The target is the flagellar protein FliT from Aeromonadaceae.

Target sequence: MTPLDELSELDTRLLAALQQPDSLEPGWLDQQLARRAALLARVIEQAQVSAEQASELVARSRRVKEAAEQTRQWFADRLARMQKGRRSVKAYQNIKRNQE

Starting nanobody, numbered sequentially along the chain: QVQLVESVGGLVQPGDSLRLSCAASGPTYRIDAMAWFRQVPGKEREFVSHILFSGRTEYADSVEGRFTISRDSAKRTVYLQMNTLAPEDTAAYYCAAKIYLSGDLQDPETYDSWGQGTLVTVSS

Co-folded model of the target and the binder:
């Protein structure tokens, strides 16, 4: 399997997984992006790619970047909601205690 | 940790068909490829077939046209449909999973998780 084929398989896996971010383990995304960077470097070093293949790779790389950014935003929003919930519960508990 | 459980094999006659399944559990989203290997006692494990996450498949020359690898829509169970079985197909069949796609997928040492194996016997 060529480095270009491996990169295509990895990107298919990434794009599918990033549509379901709630099932991902911590650090998985960073590990996959590191794998991707290494494979992309091998593709650039070794492969003679056609103009069509290069254009498709650029477009797919944009899609992967966008999906990764959306996933990071999803995690950031989830964390913010969890911390807001903790403060709301704490504030409610303080109000109840003060009214007694 | 991905865990793999193969279906029960069987004893069949030459020319018969048999279908094996392998169910994956645990962090299955980490699986980039699933494969079947087989082993005759005293010999090394032999590649039979693999299926990649994309659905792309490959077969050993000895089984191409007779065996078909497939999987369910949830991509957690892989199947091996074995048609036109011959005595030379008698072996222990093993399911394997690869966590990160790399290396030679026909090499059993490339794979990270293995089932316990299931015996298929084709009578002579």
């Amino acid at each position: 399997m060529t480095p270009l084929d491996e990169l295509s398989e990895l990107d298919t896996r990434l794009l599918a997984a990033l549509q379901q971010p709630d099932s991902l383990e911590p650090g998985w995304l960073d590990q996959q992006l590191a794998r991707r960077a290494a494979l992309l470097a091998r593709v650039i070093e070794q492969a003679q790619v056609s103009a069509e293949q290069a254009s498709e790779l650029v477009a797919r790389s944009r899609r992967v970047k966008e999906a990764a950014e959306q996933t990071r935003q999803w995690f950031a929003d989830r964390l913010a909601r969890m911390q807001k919930g903790r403060r709301s519960v704490k504030a409610y508990q303080n109000i109840k205690r003060n009214q007694e | 940790q991905v865990q793999l459980v193969e279906s029960v094999g069987g004893l069949v006659q030459p020319g018969d068909s048999l279908r094996l399944s392998c169910a994956a559990s645990g962090p299955t989203y980490r699986i980039d490829a699933m494969a079947w290997f087989r082993q005759v006692p005293g010999k090394e494990r032999e590649f039979v077939s693999h299926i990649l996450f994309s659905g792309r498949t490959e077969y050993a020359d000895s089984v191409e046209g007779r065996f078909t690898i497939s999987r369910d829509s949830a991509k957690r169970t892989v199947y091996l449909q074995m048609n036109t079985l011959a005595p030379e197909d008698t072996a222990a069949y093993y399911c394997a999973a690869k966590i990160y796609l790399s290396g030679d997928l026909q090499d059993p040492e490339t794979y990270d998780s293995w089932g316990q194996g299931t015996l298929v016997t084709v009578s002579s």

All structures and effects described here are computed predictions, plausible but unverified by experiment.

The first mutant carries p.Arg30Lys in the binder's CDR1, where arginine only grazes target Arg13, Glu25 and Trp28. This substitution is predicted to enhance engagement with the target. Lys30 forms a salt bridge with target Glu25 and rests against Trp28, although binder Tyr100 loses contact with target Gln32. The slimmer lysine probably places its charge better beside the carboxylate. The mutant becomes the template, the design on which further substitutions are made.

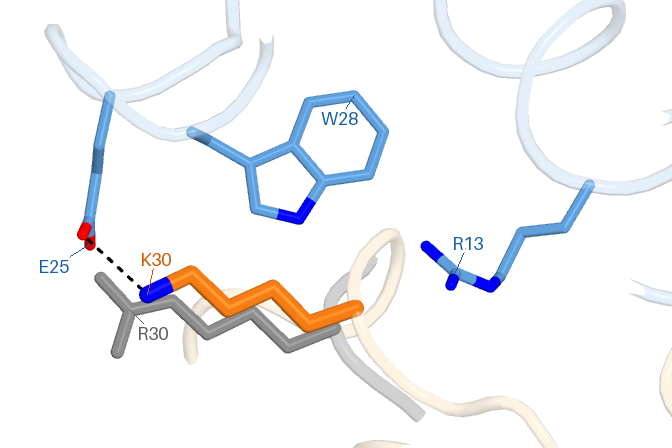
The p.Arg30Lys site with target Arg13, Glu25 and Trp28, showing the old side chain in gray, the new in orange and target residues in blue. In every panel, a dashed line is a polar contact in that particular model; the text counts only contacts that most of the models share.

In CDR3, p.Tyr100Gly removes a side chain that hydrogen-bonds to target Gln31 and lies against Arg35. The computed effect is inconsequential. Glycine retains only a faint contact with target Arg35, while binder Leu101 gains one with target Glu6. The tyrosine apparently contributes little, and the template is unchanged.

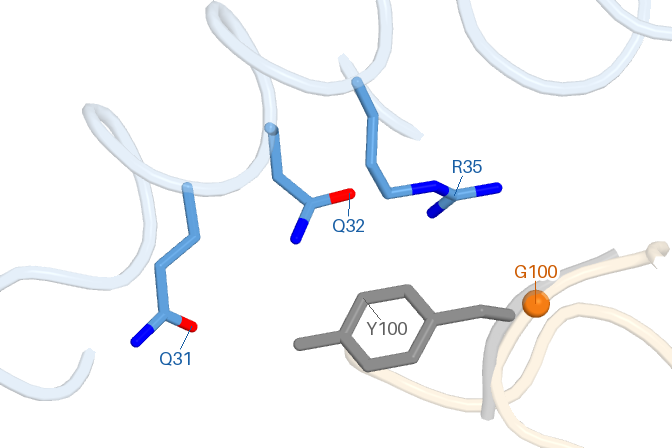
The p.Tyr100Gly site with target Gln31, Gln32 and Arg35.

The mutant p.Asp32Gly/p.Tyr100Glu replaces the same tyrosine together with a CDR1 aspartate that forms salt bridges to target Arg13 and Arg35. The pair is a large predicted gain for binding. Glu100 takes over both bridges and hydrogen-bonds to target Gln32, Gly32 of the binder makes almost no contact, and binder Lys30 gains a backbone hydrogen bond with target Arg13. The arginines may be better served by an acid in CDR3, though neither substitution is isolated. Both enter the template.

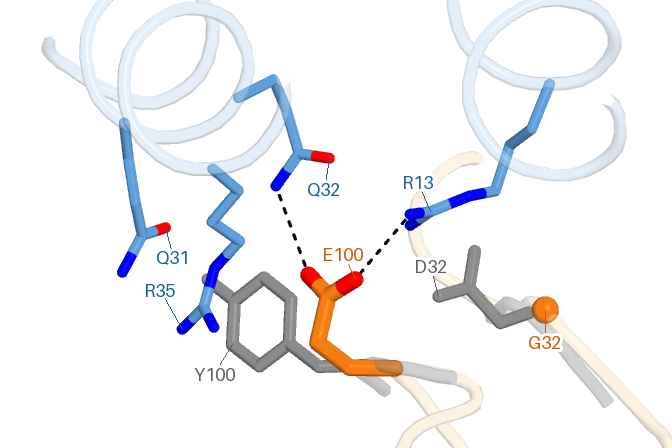
The p.Asp32Gly/p.Tyr100Glu sites with target Arg13, Gln32 and Arg35.

The substitution p.Tyr29Trp enlarges a CDR1 ring that nestles against target Ala17, Leu24 and Trp28 and hydrogen-bonds to the Glu25 backbone. In this binder, it sharply reduces modelled binding. Tryptophan lies against target Leu24, Glu25 and Trp28 but loses Ala17 and the hydrogen bond, suggesting that extra surface cannot replace tyrosine's fit.

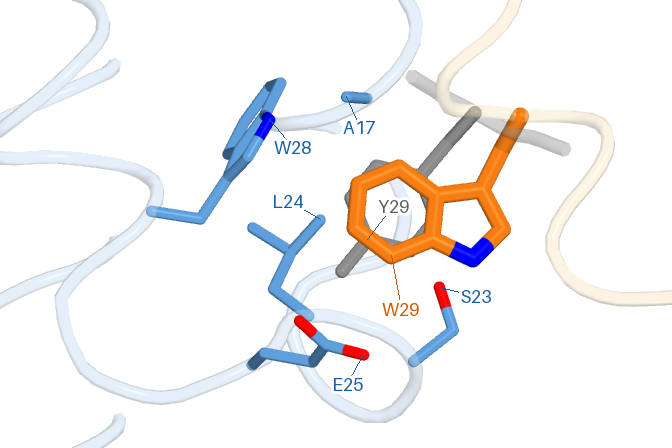
The p.Tyr29Trp site with target Ala17, Leu24, Glu25 and Trp28.

In p.Leu52Gly/p.Arg56Lys/p.Leu101Phe, the original CDR2 leucine contacts target Glu9, the arginine skims Asp5 and Glu9, and the CDR3 leucine covers Met1 and Glu9. With these changes, the binder is expected to hold the target far more loosely. Lys56 bridges to target Asp5 and Phe101 keeps the leucine's partners, but Gly52 offers almost no packing. Binder Glu100 also loses its bonds to target Arg13 and Gln32, which may matter more than the new bridge.

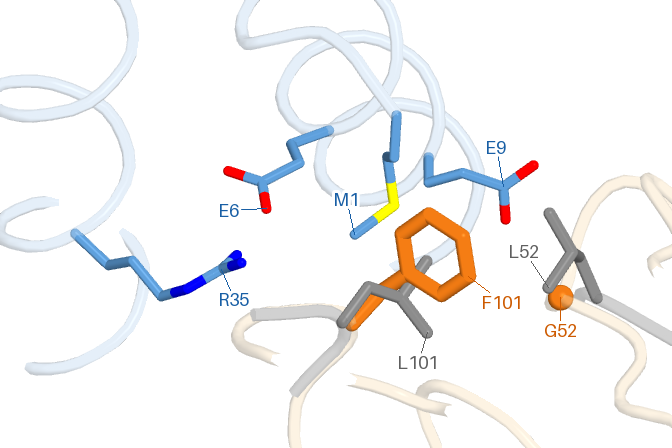
The p.Leu52Gly and p.Leu101Phe sites with target Met1, Glu6, Glu9 and Arg35.

The mutant p.Arg56Lys/p.Ile99Leu/p.Ser102Asp alters three peripheral residues: Arg56 near target Asp5 and Glu9, and in CDR3, Ile99 near target Arg13 and Ser102 near target Glu6. Compared with the template, it shows a gain in predicted affinity. Asp102 forms a salt bridge with target Arg35, Leu99 makes a backbone hydrogen bond with target Arg13, and Lys56 remains marginal. Fuller engagement of the arginines is a plausible cause, although credit cannot be apportioned. This mutant becomes the template.

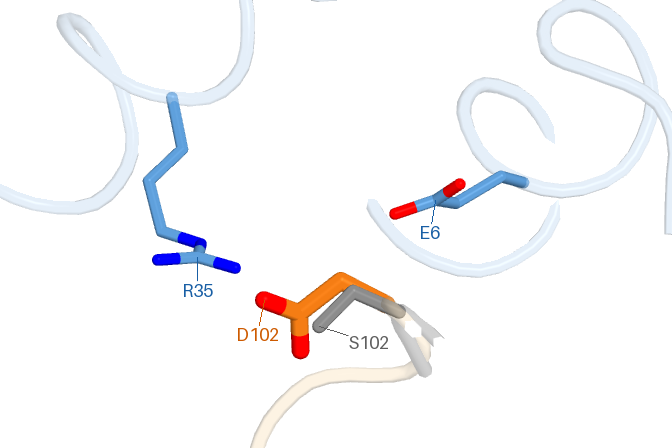
The p.Ser102Asp site with target Glu6 and Arg35.

Within CDR1, p.Tyr29Phe/p.Ile31Val/p.Gly32Phe removes the tyrosine hydroxyl near target Glu25 and changes two residues that lightly brush target Arg13. Engagement is predicted to be severely impaired. The model finds no reliable binding arrangement, so contacts cannot explain the result.

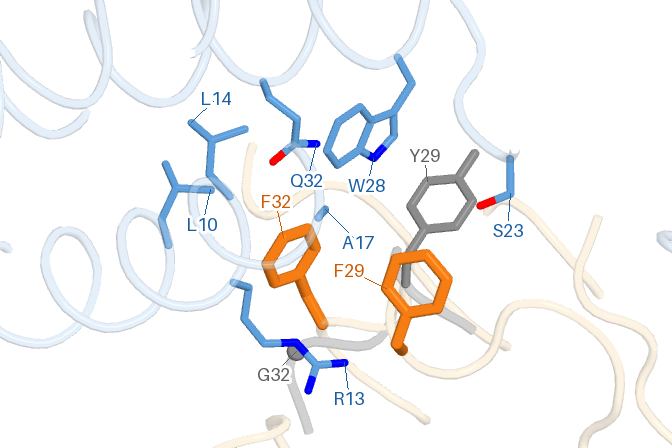
The p.Tyr29Phe and p.Gly32Phe sites with target Arg13, Ala17 and Trp28.

The substitution p.Leu101Glu puts a charge on the side chain covering target Met1 and Glu9. The computed effect is strongly detrimental. Glu101 leaves target Met1, contacts Glu9 and Leu10, and bridges to Arg13 and Arg35, while binder Glu100 loses its bonds to target Arg13 and Gln32. The added acid seems to compete with its neighbour while giving up a hydrophobic contact.

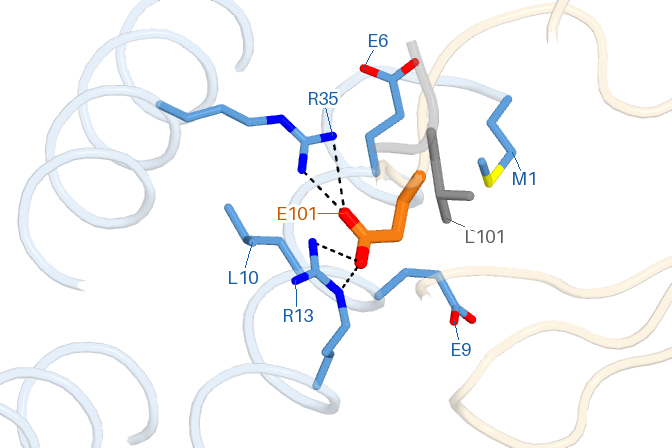
The p.Leu101Glu site with target Met1, Glu9, Arg13 and Arg35.

The mutant p.Tyr29Phe/p.Leu52Pro/p.Ser54Leu changes the tyrosine beside target Trp28 and two CDR2 residues that meet target Glu9, the leucine by packing and the serine by hydrogen bonds. The combination is a large predicted loss for binding. No dependable pose emerges; the missing hydroxyls or proline's backbone restraint could each be responsible.

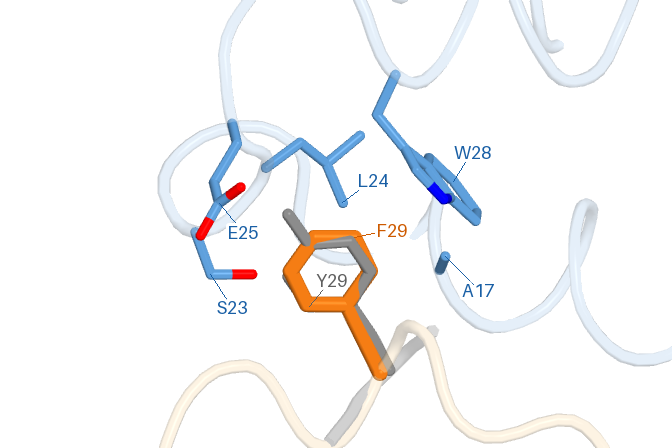
The p.Tyr29Phe site, overlaid on the template's pose, with target Ala17, Leu24, Glu25 and Trp28.

In p.Phe53Lys/p.Ser54Thr, that serine changes along with the CDR2 phenylalanine lying across target Thr12, Arg13 and Ala16. These substitutions greatly reduce modelled binding. The binder cannot be placed with confidence, but a positive charge may be unsuited to a site beside target Arg13.

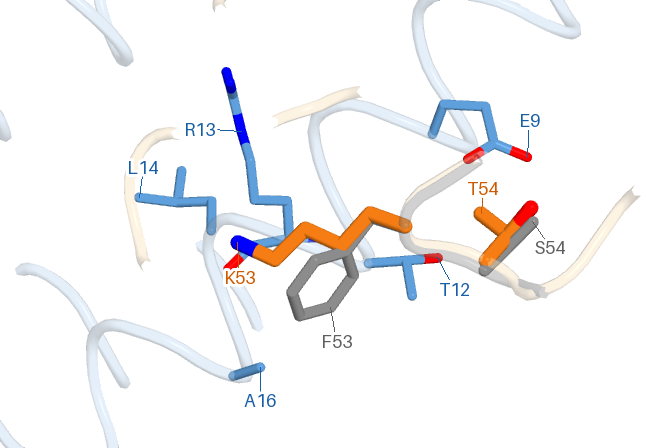
The p.Phe53Lys/p.Ser54Thr sites, overlaid on the template's pose, with target Glu9, Thr12, Arg13 and Ala16.

The mutant p.Lys30Val/p.Glu100Asp/p.Asp102Lys alters three salt-bridging residues, paired respectively with target Glu25, with both Arg13 and Arg35, and with Arg35. It is expected to bind far more loosely. Its pose is uncertain, though removing one charge, shortening the reach of another and reversing the third plausibly spoils the electrostatic match.

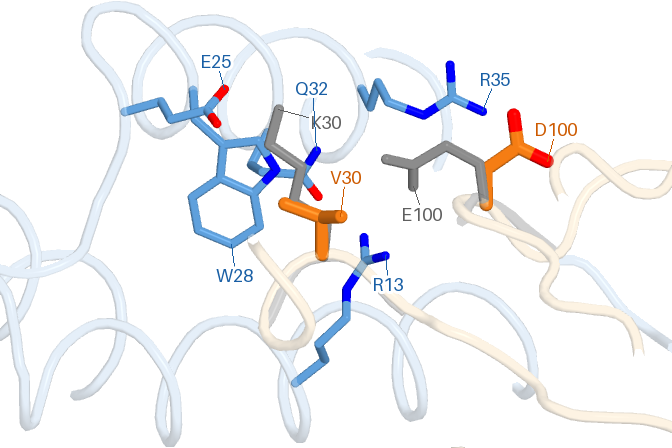
The p.Lys30Val and p.Glu100Asp sites, overlaid on the template's pose, with target Arg13, Glu25 and Arg35.

With p.Tyr29Leu, an aliphatic side chain replaces the ring seated among target Ala17, Leu24 and Trp28. Relative to the template, predicted affinity falls steeply. Leucine trades all of tyrosine's contacts for one with target Gln20, and binder Ser54 loses its backbone hydrogen bond with target Glu9. Hydrophobicity alone appears insufficient here.

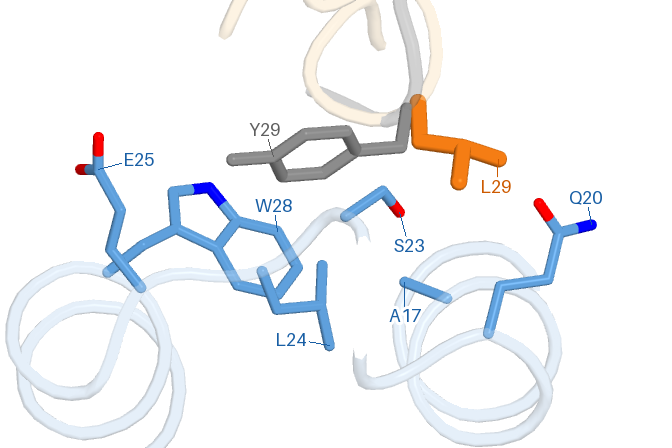
The p.Tyr29Leu site with target Ala17, Gln20, Leu24 and Trp28.

The mutant p.Tyr29Phe/p.Gly32Leu/p.Phe53Tyr changes the same tyrosine, the glycine near target Arg13 and the ring over target Thr12, Arg13 and Ala16. Its engagement will likely be much impaired. Leu32 packs against target Glu9 and Arg13, and Tyr53 keeps its predecessor's partners while adding a backbone hydrogen bond with Glu9. Phe29, however, loses target Ala17 and the Glu25 hydrogen bond. That loss may contribute, as may bulk at binder position 32.

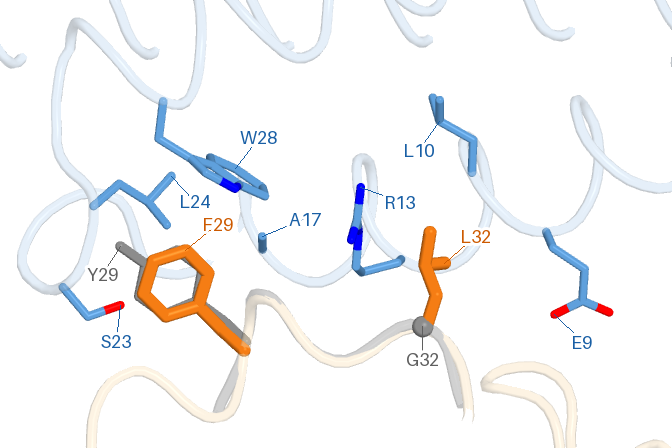
The p.Tyr29Phe and p.Gly32Leu sites with target Glu9, Arg13, Leu24 and Trp28.

The substitution p.Leu52Phe enlarges the CDR2 side chain resting on target Glu9. The computed effect is detrimental. Phenylalanine keeps that contact and also reaches target Met1, so the contacts do not account for the decline.

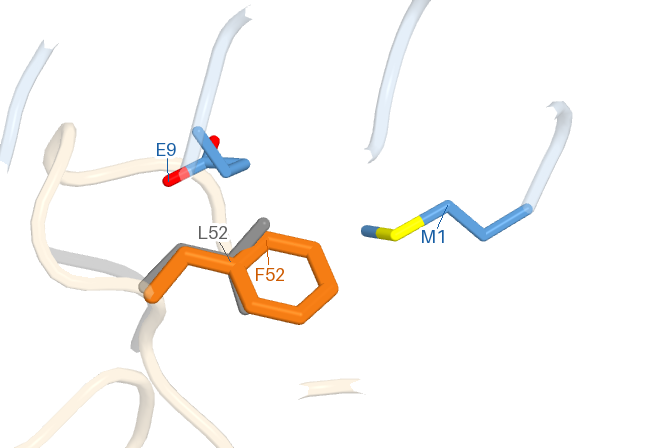
The p.Leu52Phe site with target Met1 and Glu9.

In p.Tyr29Phe/p.Phe53Val/p.Lys56His, the residues replaced are the tyrosine bonded to target Glu25, the ring over target Ala16 and the lysine just reaching target Glu9. Together they are a large predicted loss for binding. No trustworthy complex is obtained, although weakening both aromatic sites at once is a possible cause.

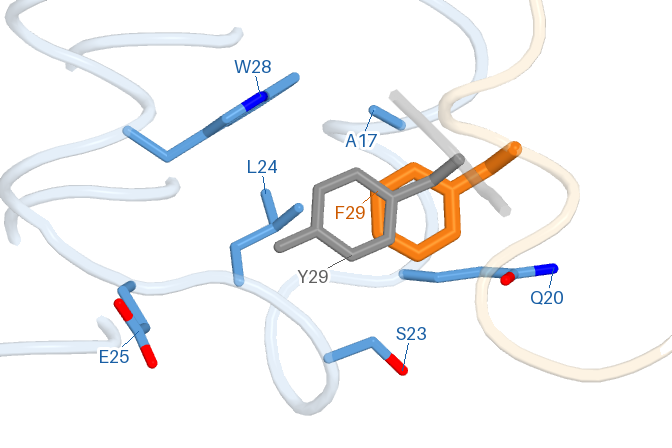
The p.Tyr29Phe site with target Ala17, Leu24, Glu25 and Trp28.

The substitution p.Lys30His replaces the lysine that bridges to target Glu25, leans on Trp28 and bonds through its backbone to Arg13. It greatly reduces modelled binding. Histidine keeps only the Trp28 contact, and binder Tyr29 shifts its hydrogen bond from the backbone of target Glu25 to that of Ser23. Shorter and mostly uncharged, histidine probably cannot sustain the bridge.

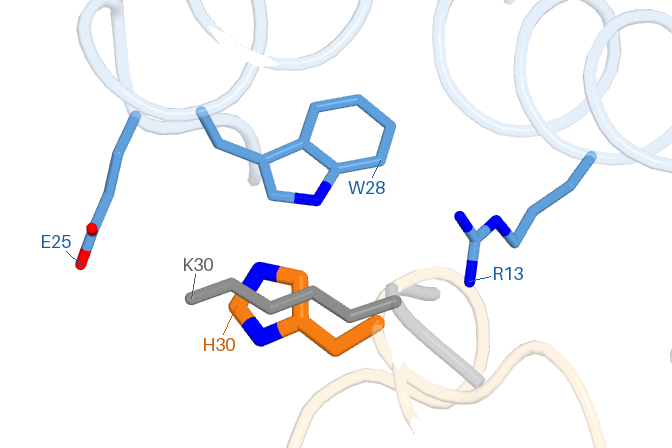
The p.Lys30His site with target Arg13, Glu25 and Trp28.

The mutant p.Pro27Val/p.Tyr29Phe changes a CDR1 proline that grazes target Glu25 and the tyrosine bonded to that residue's backbone. The binder is expected to hold the target more loosely. Val27 makes no lasting contact, and Phe29 keeps target Leu24 and Trp28 but loses Ala17 and the hydrogen bond. This again suggests a role for the hydroxyl, though losing the proline may also matter.

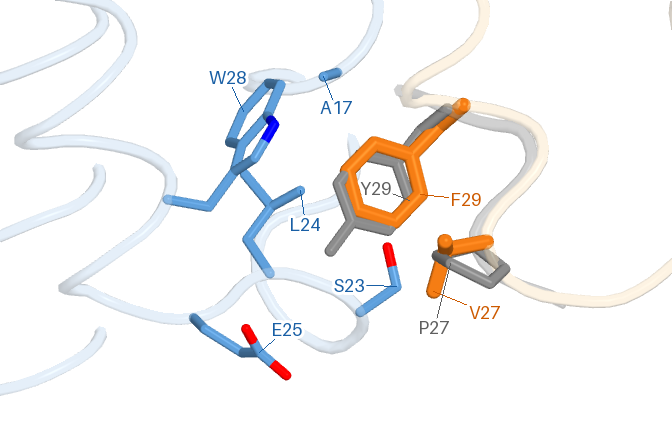
The p.Pro27Val/p.Tyr29Phe sites with target Ala17, Leu24, Glu25 and Trp28.

The best design overall is therefore the template carrying p.Arg30Lys/p.Asp32Gly/p.Arg56Lys/p.Ile99Leu/p.Tyr100Glu/p.Ser102Asp. It has a confidently modelled interface and is predicted to bind far better than the starting nanobody.

Final sequence: QVQLVESVGGLVQPGDSLRLSCAASGPTYKIGAMAWFRQVPGKEREFVSHILFSGKTEYADSVEGRFTISRDSAKRTVYLQMNTLAPEDTAAYYCAAKLELDGDLQDPETYDSWGQGTLVTVSS

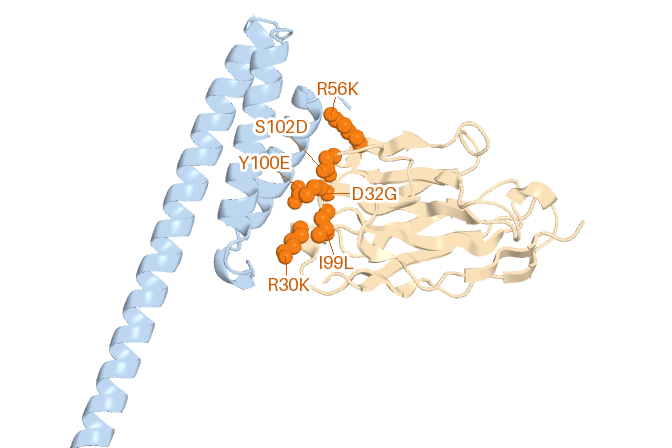
The final complex, with the target in pale blue, the binder in pale orange and side chains that differ from the start as orange spheres.

The predictions favor a binder that meets the target's helical Arg13 and Arg35 with well-placed acids, here Glu100 and Asp102, alongside a glycine at position 32. At the target patch formed by Ala17, Leu24, Glu25 and Trp28, they favor Tyr29, for its ring and hydrogen bond, and Lys30, for its reach and charge. The best design also keeps Phe53 across target Thr12, Arg13 and Ala16, Ser54 bonded to target Glu9, and leucines at 52 and 101, although the evidence for positions 53 and 54 comes only from combined substitutions. The predictions argue against replacing binder Tyr29 or Lys30, enlarging Leu52, or adding an acid at 101, where new salt bridges come at the expense of existing contacts.